# Lab notebook: nanobody variants against a DUF600 family protein from Enterobacterales

Target, a DUF600 family protein from Enterobacterales: MRDDQEIYNDIGKVLFSIAPEDASKVIVSASLEPENDSGEFTYDYADKNGEEKWINDPRDASPQLLDLLVELRTYLLDAFKSEKPPFWHSCVVTLDVEKVKLNINFKYED

Starting nanobody, numbered straight along the chain: DVQLQESGGGLVQAGGSLRLSCAASGSIFSDAVAGWWRQAPGKEREFVARIVPGYPPVLADSVKGRFTISIDSAENTLALQMNRLKPEDTAVYYCFAFNLRPYWGQGTQVTVSS

Here is the predicted structure of the unmutated complex.
């Protein structure tokens, strides 16, 4: 199983690959099925003036992000080493394009 | 620790060309997001171009058709070919790379005289 930093690095590369030229920030909302085989994704960005817009052509980002986020969820569940590790179904992935900084906010059940 | 160093800047007349290079002290460009930003005096930093391995390059609208970005993996260098230069291209050009963490160069000055 890969280290979580390597998984975050690959998620960042996908977001960079779909970032429009005028993007200051890329925002991806993801909702994953428990079976690890499907999810729903929305793709938005903020331009250099802070105006939010939809990304019209995310290319093949959804299948790539599904695989990566499933890998991350698996890593995190294994890493907690508890009888009842926290489980999440959705997250918001944010890339600050100028600072080159990725953040993921998870939404846990309960 | 990887260090990035830009070269190839200088003074050029409008309509001319320059080629910027960015050398890395470690093997980084074959697997990194790499690119160029620029900053003119009194202005905010502006995106110029980037490459993500396995994906087409992305260039700012202001430089499309004039600038080309490329990676030489064997030489571990990133290049920016700048053609048909305009005075508004005058800026300090910064190389960047991202692989596990961001890396920035020190910048190289490009000055385009009218």
């Amino acid at each position: 199983m890969r280290d979580d930093q390597e998984i975050y690095n690959d998620i960042g590369k996908v977001l960079f690959s779909i970032a429009p030229e005028d993007a200051s920030k890329v925002i991806v909302s993801a909702s994953l099925e428990p079976e690890n085989d499907s999810g729903e994704f929305t793709y938005d960005y903020a331009d250099k003036n802070g105006e939010e817009k939809w990304i019209n052509d995310p290319r093949d980002a959804s299948p790539q992000l599904l695989d990566l986020l499933v890998e991350l969820r698996t890593y995190l569940l294994d890493a907690f080493k508890s009888e009842k590790p926290p489980f999440w179904h959705s997250c918001v992935v944010t890339l600050d394009v100028e600072k080159v900084k990725l953040n993921i906010n998870f939404k846990y059940e309960d | 620790d990887v260090q990035l160093q830009e070269s190839g800047g200088g003074l050029v007349q409008a309509g001319g060309s320059l080629r910027l290079s960015c050398a890395a002290s470690g093997s980084i460009f074959s697997d990194a997001v790499a690119g160029w930003w620029r900053q003119a005096p009194g202005k905010e930093r502006e995106f110029v171009a980037r490459i993500v391995p396995g994906y087409p390059p992305v260039l700012a609208d202001s430089v499309k058709g004039r600038f080309t970005i490329s990676i030489d993996s064997a030489e571990n260098t990133l290049a920016l070919q700048m053609n048909r230069l305009k005075p508004e291209d005058t800026a300090v050009y910064y190389c960047f790379a991202f692989n596990l963490r961001p890396y920035w160069g020190q910048g190289t000055q490009v000055t385009v005289s009218s």

All structures and binding outcomes below were computed, not measured, and experiments might disagree with them.

## 1. Val58→Thr + Asn99→Tyr

Engineered into the starting design, the Val58→Thr + Asn99→Tyr substitutions were predicted to tighten binding to the target, and the variant became the baseline. Position 58 sits in CDR2, where Val58 had packed against the target's Glu21; Thr58 did the same. In CDR3, Asn99 had hydrogen-bonded to the target's Asn9, whereas Tyr99 made only slight contact there. Nearby, the binder's Arg50 now packed on the target's Phe16, and Leu100 shifted from the target's Glu6 to its Gln5. Threonine's hydroxyl may suit the polar surroundings of Glu21 better than valine did, but the two changes were not separated.

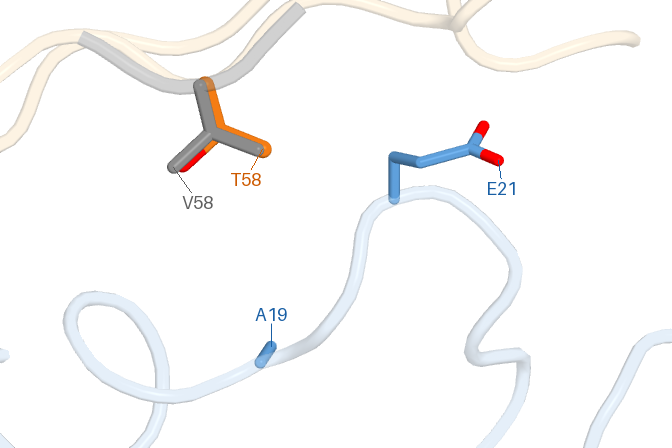
Close-up of Val58→Thr beside the target's Ala19 and Glu21, with the old side chain in gray, the new one in orange and the target's residues in blue. In every panel, a dashed line is a polar contact in that particular model; a bond that most other predictions lack is treated as absent in the text.

## 2. Val33→Phe + Val52→Gln

Note on Val33→Phe + Val52→Gln: the pair was predicted to weaken affinity for the target severely, so the baseline stood. In the baseline, Val33 in CDR1 packed on the target's Lys13 and Phe16, and Val52 in CDR2 packed on Lys13, Phe16 and Ser17. With both replaced, the model could not place the binder reliably, so the new side chains had no trustworthy contacts to read. Phenylalanine is much bulkier than valine, and glutamine puts a polar group where a greasy one had faced Phe16; either might have upset the fit.

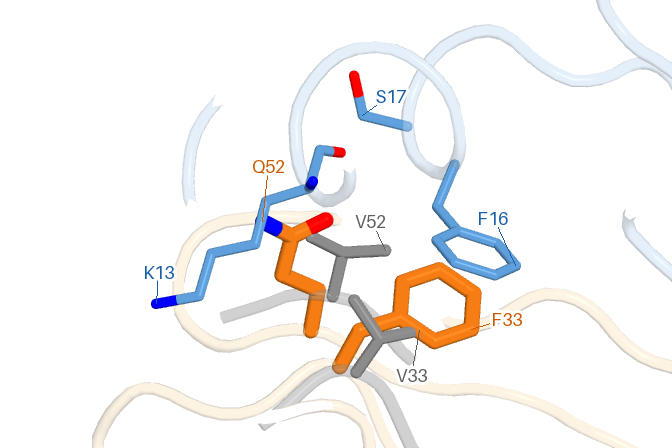
Close-up of Val33→Phe and Val52→Gln, with the target's Lys13, Phe16 and Ser17.

## 3. Phe98→Tyr + Tyr99→Ile

Annotation for Phe98→Tyr + Tyr99→Ile: probably a worse binder, by prediction, and not carried forward. Both positions lie in CDR3. Phe98 had packed on the target's Asn9, Phe16 and Val100; Tyr98 kept Phe16 and Val100 but lost Asn9. At position 99, isoleucine touched the target's Asn9 as lightly as tyrosine had. The added hydroxyl of Tyr98 may have been unwelcome against such a greasy surface, though the pairing leaves a share of the blame possible for Ile99.

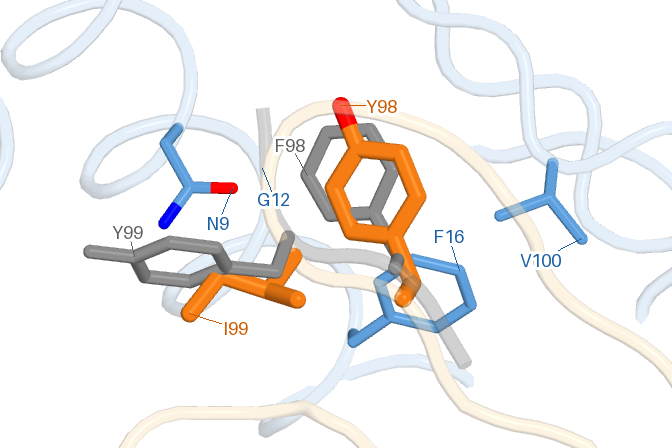
Close-up of Phe98→Tyr and Tyr99→Ile, with the target's Asn9, Gly12, Phe16 and Val100.

## 4. Tyr55→His + Leu100→Thr

For the Tyr55→His + Leu100→Thr variant, predicted affinity relative to the baseline stayed about level, and the baseline was kept. Tyr55, in CDR2, had packed on the target's Ser17 and hydrogen-bonded to its Gln64; His55 retained only the Ser17 packing. Leu100, in CDR3, had packed on the target's Gln5 and Asn9. Thr100 lost that packing but kept the hydrogen bond from its own backbone to Asn9. That surviving bond may have helped hold the loop in place, although two opposing effects could also have cancelled.

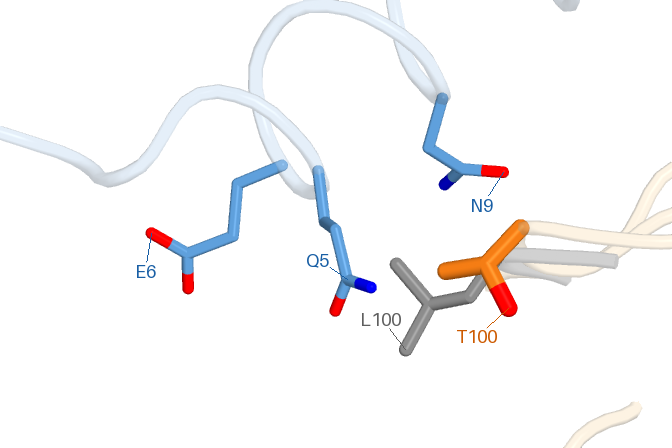
Close-up of Leu100→Thr, with the target's Gln5, Glu6 and Asn9.

## 5. Thr58→Asn

Engineered into the baseline, the Thr58→Asn substitution was predicted to loosen binding to the target, and it was dropped. Thr58 had packed on the target's Glu21. Asn58 gave up that contact and only grazed the target's Ala19, while Pro102, in CDR3, picked up packing on the target's Lys101. This was a lone change, so the predicted loss belongs to it. Asparagine is larger and more polar than threonine, and may simply have fitted less well at this edge.

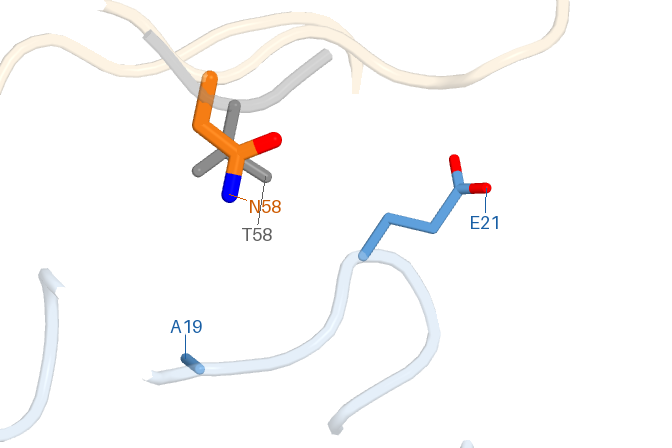
Close-up of Thr58→Asn, with the target's Ala19 and Glu21.

## 6. Asp31→Glu

Note on Asp31→Glu: the substitution was predicted to leave affinity for the target about as it was, and the baseline was not replaced. Residue 31 lies in CDR1, where the backbone of Asp31 hydrogen-bonded to the target's Lys13. The backbone of Glu31 did the same. Both side chains are acidic and differ only in length, and the bond does not depend on the side chain, which probably explains the similar result.

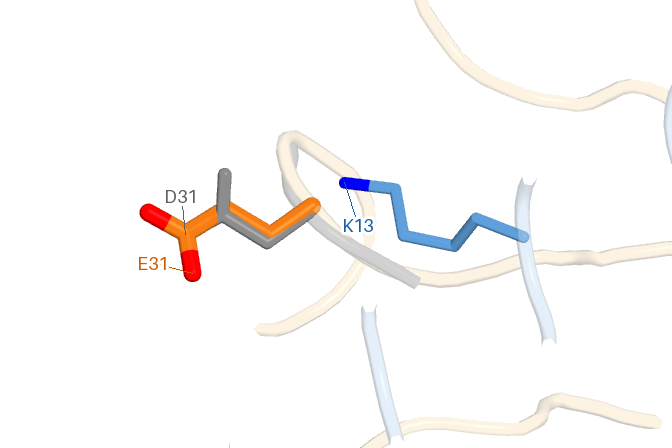
Close-up of Asp31→Glu, with the target's Lys13.

## 7. Tyr55→Met + Pro102→Ala

Annotation for Tyr55→Met + Pro102→Ala: probably a worse binder, by prediction, so the baseline remained. Met55 still packed on the target's Ser17 but lost the hydrogen bond that Tyr55 had made to Gln64. In CDR3, Ala102 continued to pack on the target's Val100, as Pro102 had, and Phe98 gained packing on the target's Gly12. Alanine offers less surface than proline, which may have contributed, but the two substitutions cannot be told apart here.

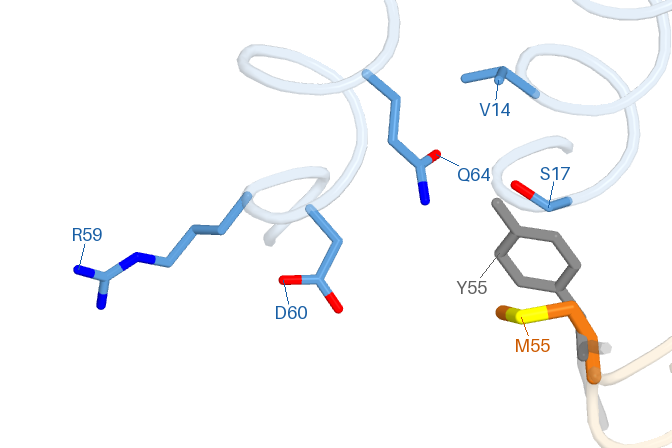
Close-up of Tyr55→Met, with the target's Val14, Ser17, Arg59, Asp60 and Gln64.

## 8. Tyr55→Trp

For the Tyr55→Trp variant, predicted affinity relative to the baseline fell, and the substitution was not kept. Trp55 packed on the target's Ser17, like Tyr55, but no longer hydrogen-bonded to Gln64. That lost bond is not a full explanation, since His55 had lost it too, in a pair predicted to be neutral. Tryptophan's extra bulk may have fitted poorly at this spot.

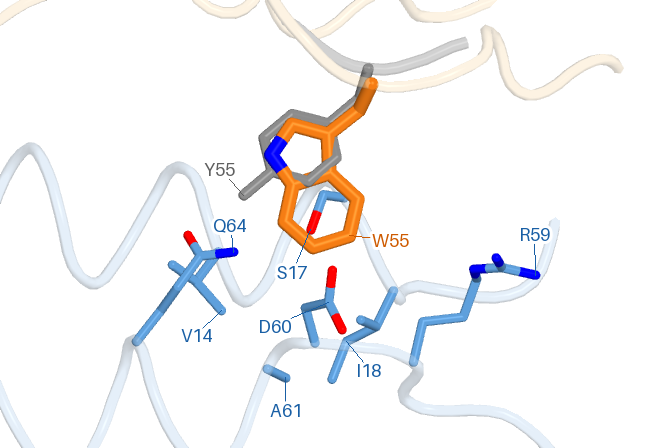
Close-up of Tyr55→Trp, with the target's Val14, Ser17, Ile18, Arg59, Asp60, Ala61 and Gln64.

## 9. Leu100→Gly

Engineered into the baseline, the Leu100→Gly substitution was predicted to tighten binding to the target, and it was carried forward as the new baseline. Leu100 had packed on the target's Gln5 and Asn9. Gly100 had no side chain to do so, but its backbone kept the hydrogen bond to Asn9. Elsewhere, Asp31 now hydrogen-bonded to Asn9 through both backbone and side chain, and Pro53, in CDR2, packed on the target's Lys13. Asp61, in the framework, lost its packing on the target's Glu21. Removing the leucine side chain may have given the neighboring loops room to settle closer.

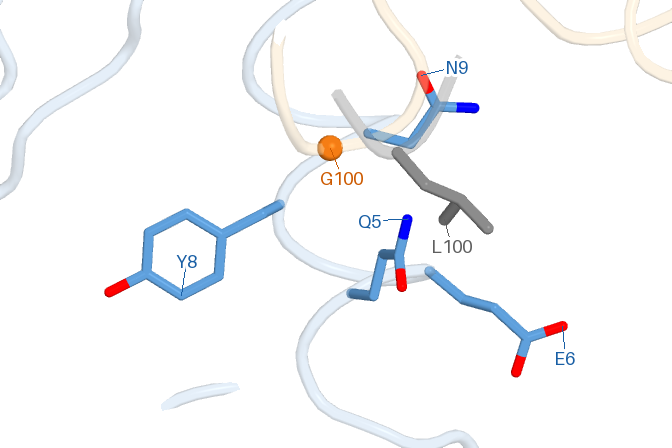
Close-up of Leu100→Gly, with the target's Gln5, Glu6, Tyr8 and Asn9.

## 10. Phe96→Trp + Gly100→Glu

Note on Phe96→Trp + Gly100→Glu: the pair was predicted to weaken affinity for the target severely, and the baseline stood. Both positions are in CDR3. Phe96 had packed on the target's Val100, and Trp96 reached Phe16 as well. Glu100 preserved the backbone hydrogen bond to Asn9, yet Asp31 lost its own bonds to Asn9 and bonded to Lys13 through its backbone instead. Glutamate brings negative charge near the target's acidic Glu6 and Asp10, a possible reason for the drop, though Trp96 may share it.

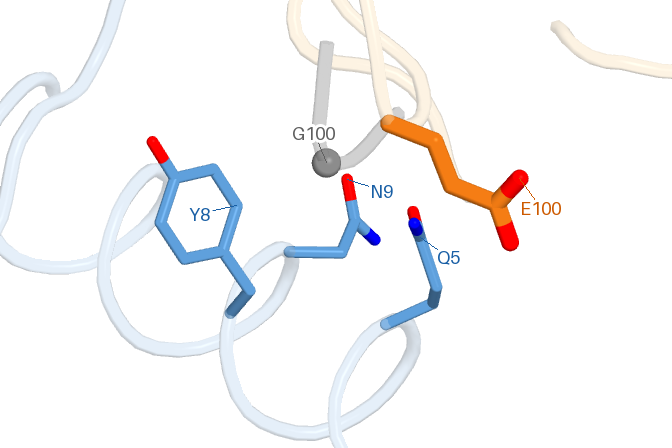
Close-up of Gly100→Glu, with the target's Gln5, Tyr8 and Asn9.

## 11. Phe98→Trp + Tyr99→Gly

Annotation for Phe98→Trp + Tyr99→Gly: probably a worse binder, by prediction, and set aside. Trp98 packed on the same target residues as Phe98: Asn9, Gly12, Phe16, Val100 and Leu102. The clearer difference was next door. In this baseline Tyr99 packed on the target's Gln5 and Asn9 and bonded to Gln5 through its backbone; Gly99 lost all of that and made a backbone hydrogen bond to Asn9 instead. Asp31 also lost its bonds to Asn9. Glycine has no side chain to pack, which may account for part of the loss, but Trp98 was not tested alone.

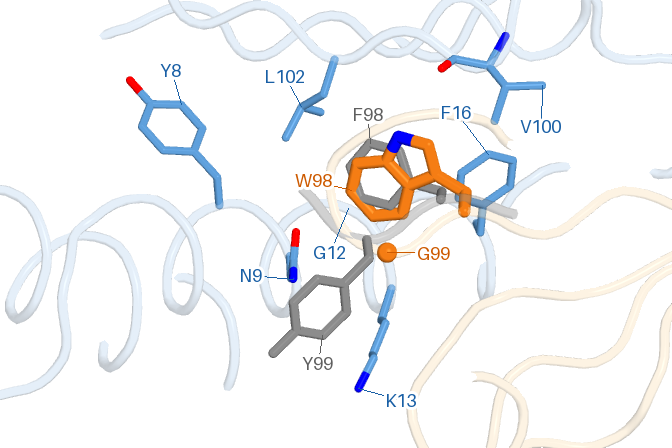
Close-up of Phe98→Trp and Tyr99→Gly, with the target's Tyr8, Asn9, Gly12, Lys13, Phe16, Val100 and Leu102.

## 12. Phe98→Ser

For the Phe98→Ser variant, predicted affinity relative to the baseline fell severely, and Phe98 was retained. Phe98 had packed across the target's Asn9, Gly12, Phe16, Val100 and Leu102; Ser98 reached only Val100. Asp31 lost its side-chain hydrogen bond to Asn9, and Pro53 came away from Lys13. Serine is small and polar, so it probably could not fill the greasy space that phenylalanine had occupied. As a lone change, this tied the predicted loss directly to position 98.

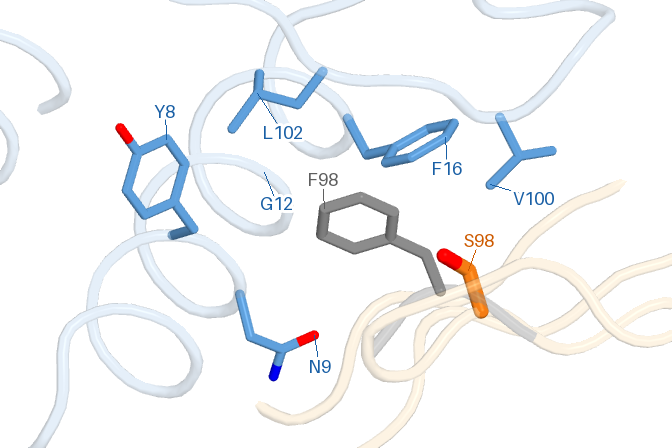
Close-up of Phe98→Ser, with the target's Tyr8, Asn9, Gly12, Phe16, Val100 and Leu102.

## 13. Tyr55→Lys + Thr58→Ser

Engineered into the baseline, the Tyr55→Lys + Thr58→Ser substitutions were predicted to tighten binding to the target, and the variant became the baseline. Lys55 packed on the target's Ser17 as Tyr55 had, without the hydrogen bond to Gln64. Thr58 had made light contact with Glu21, while Ser58 had no steady contact. Arg50, in CDR2, lost side-chain hydrogen bonds to the backbone of the target's Phe16 and Ala19, and Val52 lost its packing on Ser17. The contacts therefore do not explain the gain, and the pair does not show which substitution brought it.

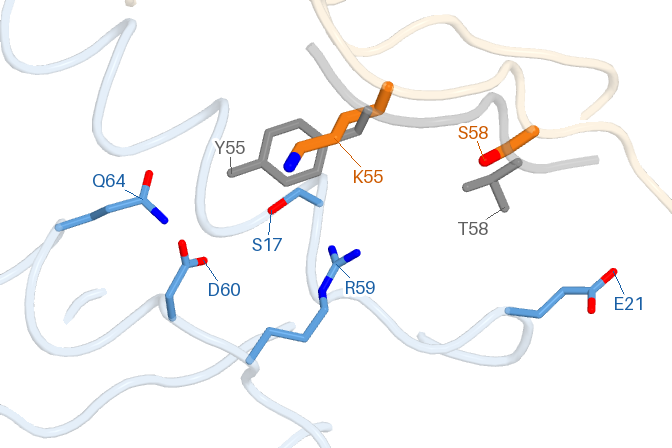
Close-up of Tyr55→Lys and Thr58→Ser, with the target's Ser17, Glu21, Arg59, Asp60 and Gln64.

## 14. Tyr99→Asn + Gly100→Val

Note on Tyr99→Asn + Gly100→Val: the pair was predicted to weaken affinity for the target severely, and the baseline was kept. Tyr99 had packed on the target's Gln5 and Asn9 and bonded to Gln5 through its backbone, while Gly100 had made a backbone hydrogen bond to Asn9. The variant gave no dependable placement, so the fate of those contacts is unknown. Valine adds bulk where glycine had none, which may have disturbed the tip of CDR3; the loss of Tyr99 could matter as well.

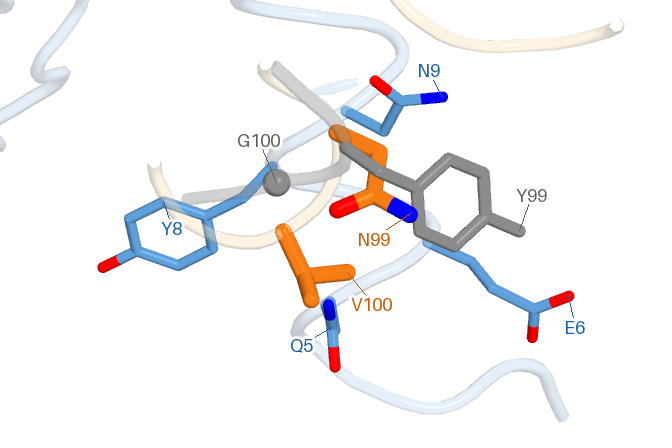
Close-up of Tyr99→Asn and Gly100→Val, laid onto the earlier design's pose, with the target's Gln5, Glu6, Tyr8 and Asn9.

## 15. Val33→Met + Gly100→Ala

Annotation for Val33→Met + Gly100→Ala: probably a far worse binder, by prediction, and not adopted. Val33 had packed on the target's Lys13 and Phe16, and Gly100 had held Asn9 through its backbone. Again the model found no trustworthy arrangement, leaving no new contacts to compare. Methionine is longer than valine, and even alanine is larger than glycine, so crowding is a plausible cause at either position.

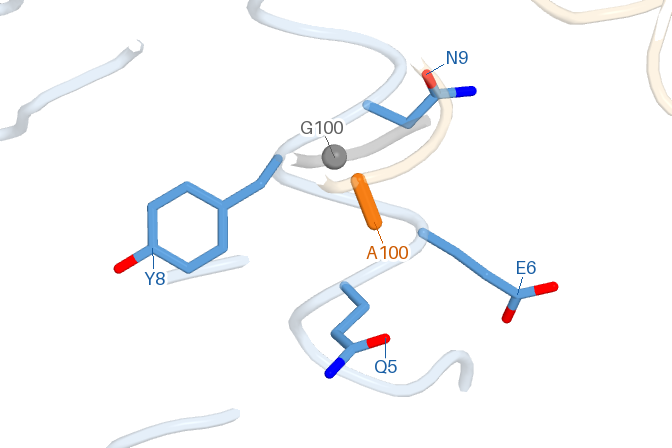
Close-up of Gly100→Ala, with the target's Gln5, Glu6, Tyr8 and Asn9.

## 16. Pro102→Phe

For the Pro102→Phe variant, predicted affinity relative to the baseline fell severely, and proline stayed. Pro102 had packed on the target's Val100. Phe102 spread further, over the target's Phe16, Leu95, Val100 and Lys101, but its neighbors paid: framework Trp37 lost packing on Glu98, and Phe96 lost Val100. The larger ring may have pushed them aside, so its own added packing did not bring a predicted benefit.

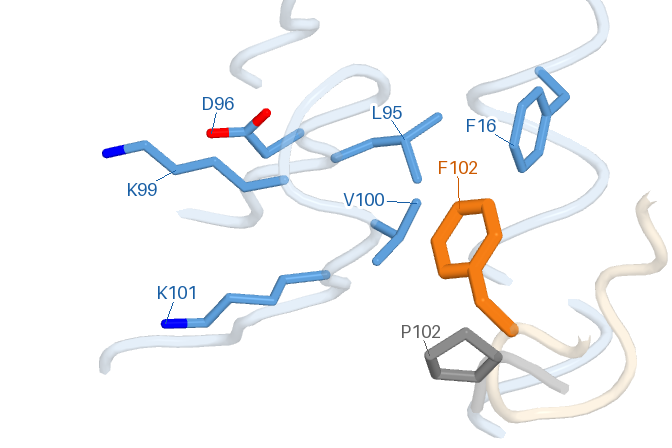
Close-up of Pro102→Phe, with the target's Phe16, Leu95, Asp96, Lys99, Val100 and Lys101.

## Final design

The best design was the variant from entry 13, carrying Tyr55→Lys, Val58→Ser, Asn99→Tyr and Leu100→Gly relative to the start. It was predicted to bind far better than the starting nanobody.

Final nanobody: DVQLQESGGGLVQAGGSLRLSCAASGSIFSDAVAGWWRQAPGKEREFVARIVPGKPPSLADSVKGRFTISIDSAENTLALQMNRLKPEDTAVYYCFAFYGRPYWGQGTQVTVSS

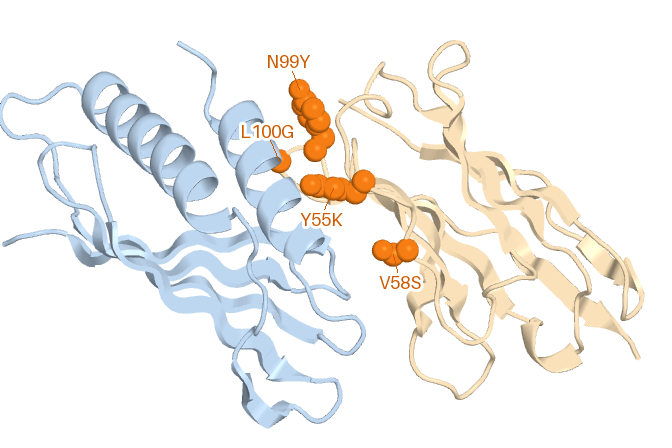
The whole final complex, with the target in pale blue, the binder in pale orange and the side chains that differ from the start as orange spheres.

## What this target wants from a binder

The predictions favor a large, greasy aromatic at binder position 98, set against the target's Asn9, Gly12, Phe16, Val100 and Leu102. Phenylalanine is the best supported choice: serine alone was severely worse, while tyrosine and tryptophan were worse only in pairs.

Beside it, they favor Tyr99 with Gly100, which lets the backbone hold the target's Gln5 and Asn9. Glycine alone improved on leucine at position 100. Glutamate, valine and alanine there all came with severe predicted losses, but always alongside another change.

Compact Val33 and Val52 suit the surface around the target's Lys13 and Phe16, though their replacements were never tested singly. Proline is favored at position 102, where phenylalanine alone was severely worse. An acidic residue works at position 31, with aspartate and glutamate about equal when compared.

At the edge, the predictions favor Lys55 with Ser58 as a pair, and advise against Trp55 or Asn58. Above all, they caution against adding bulk in the hope of more contact: a wider footprint did not reliably mean stronger predicted binding.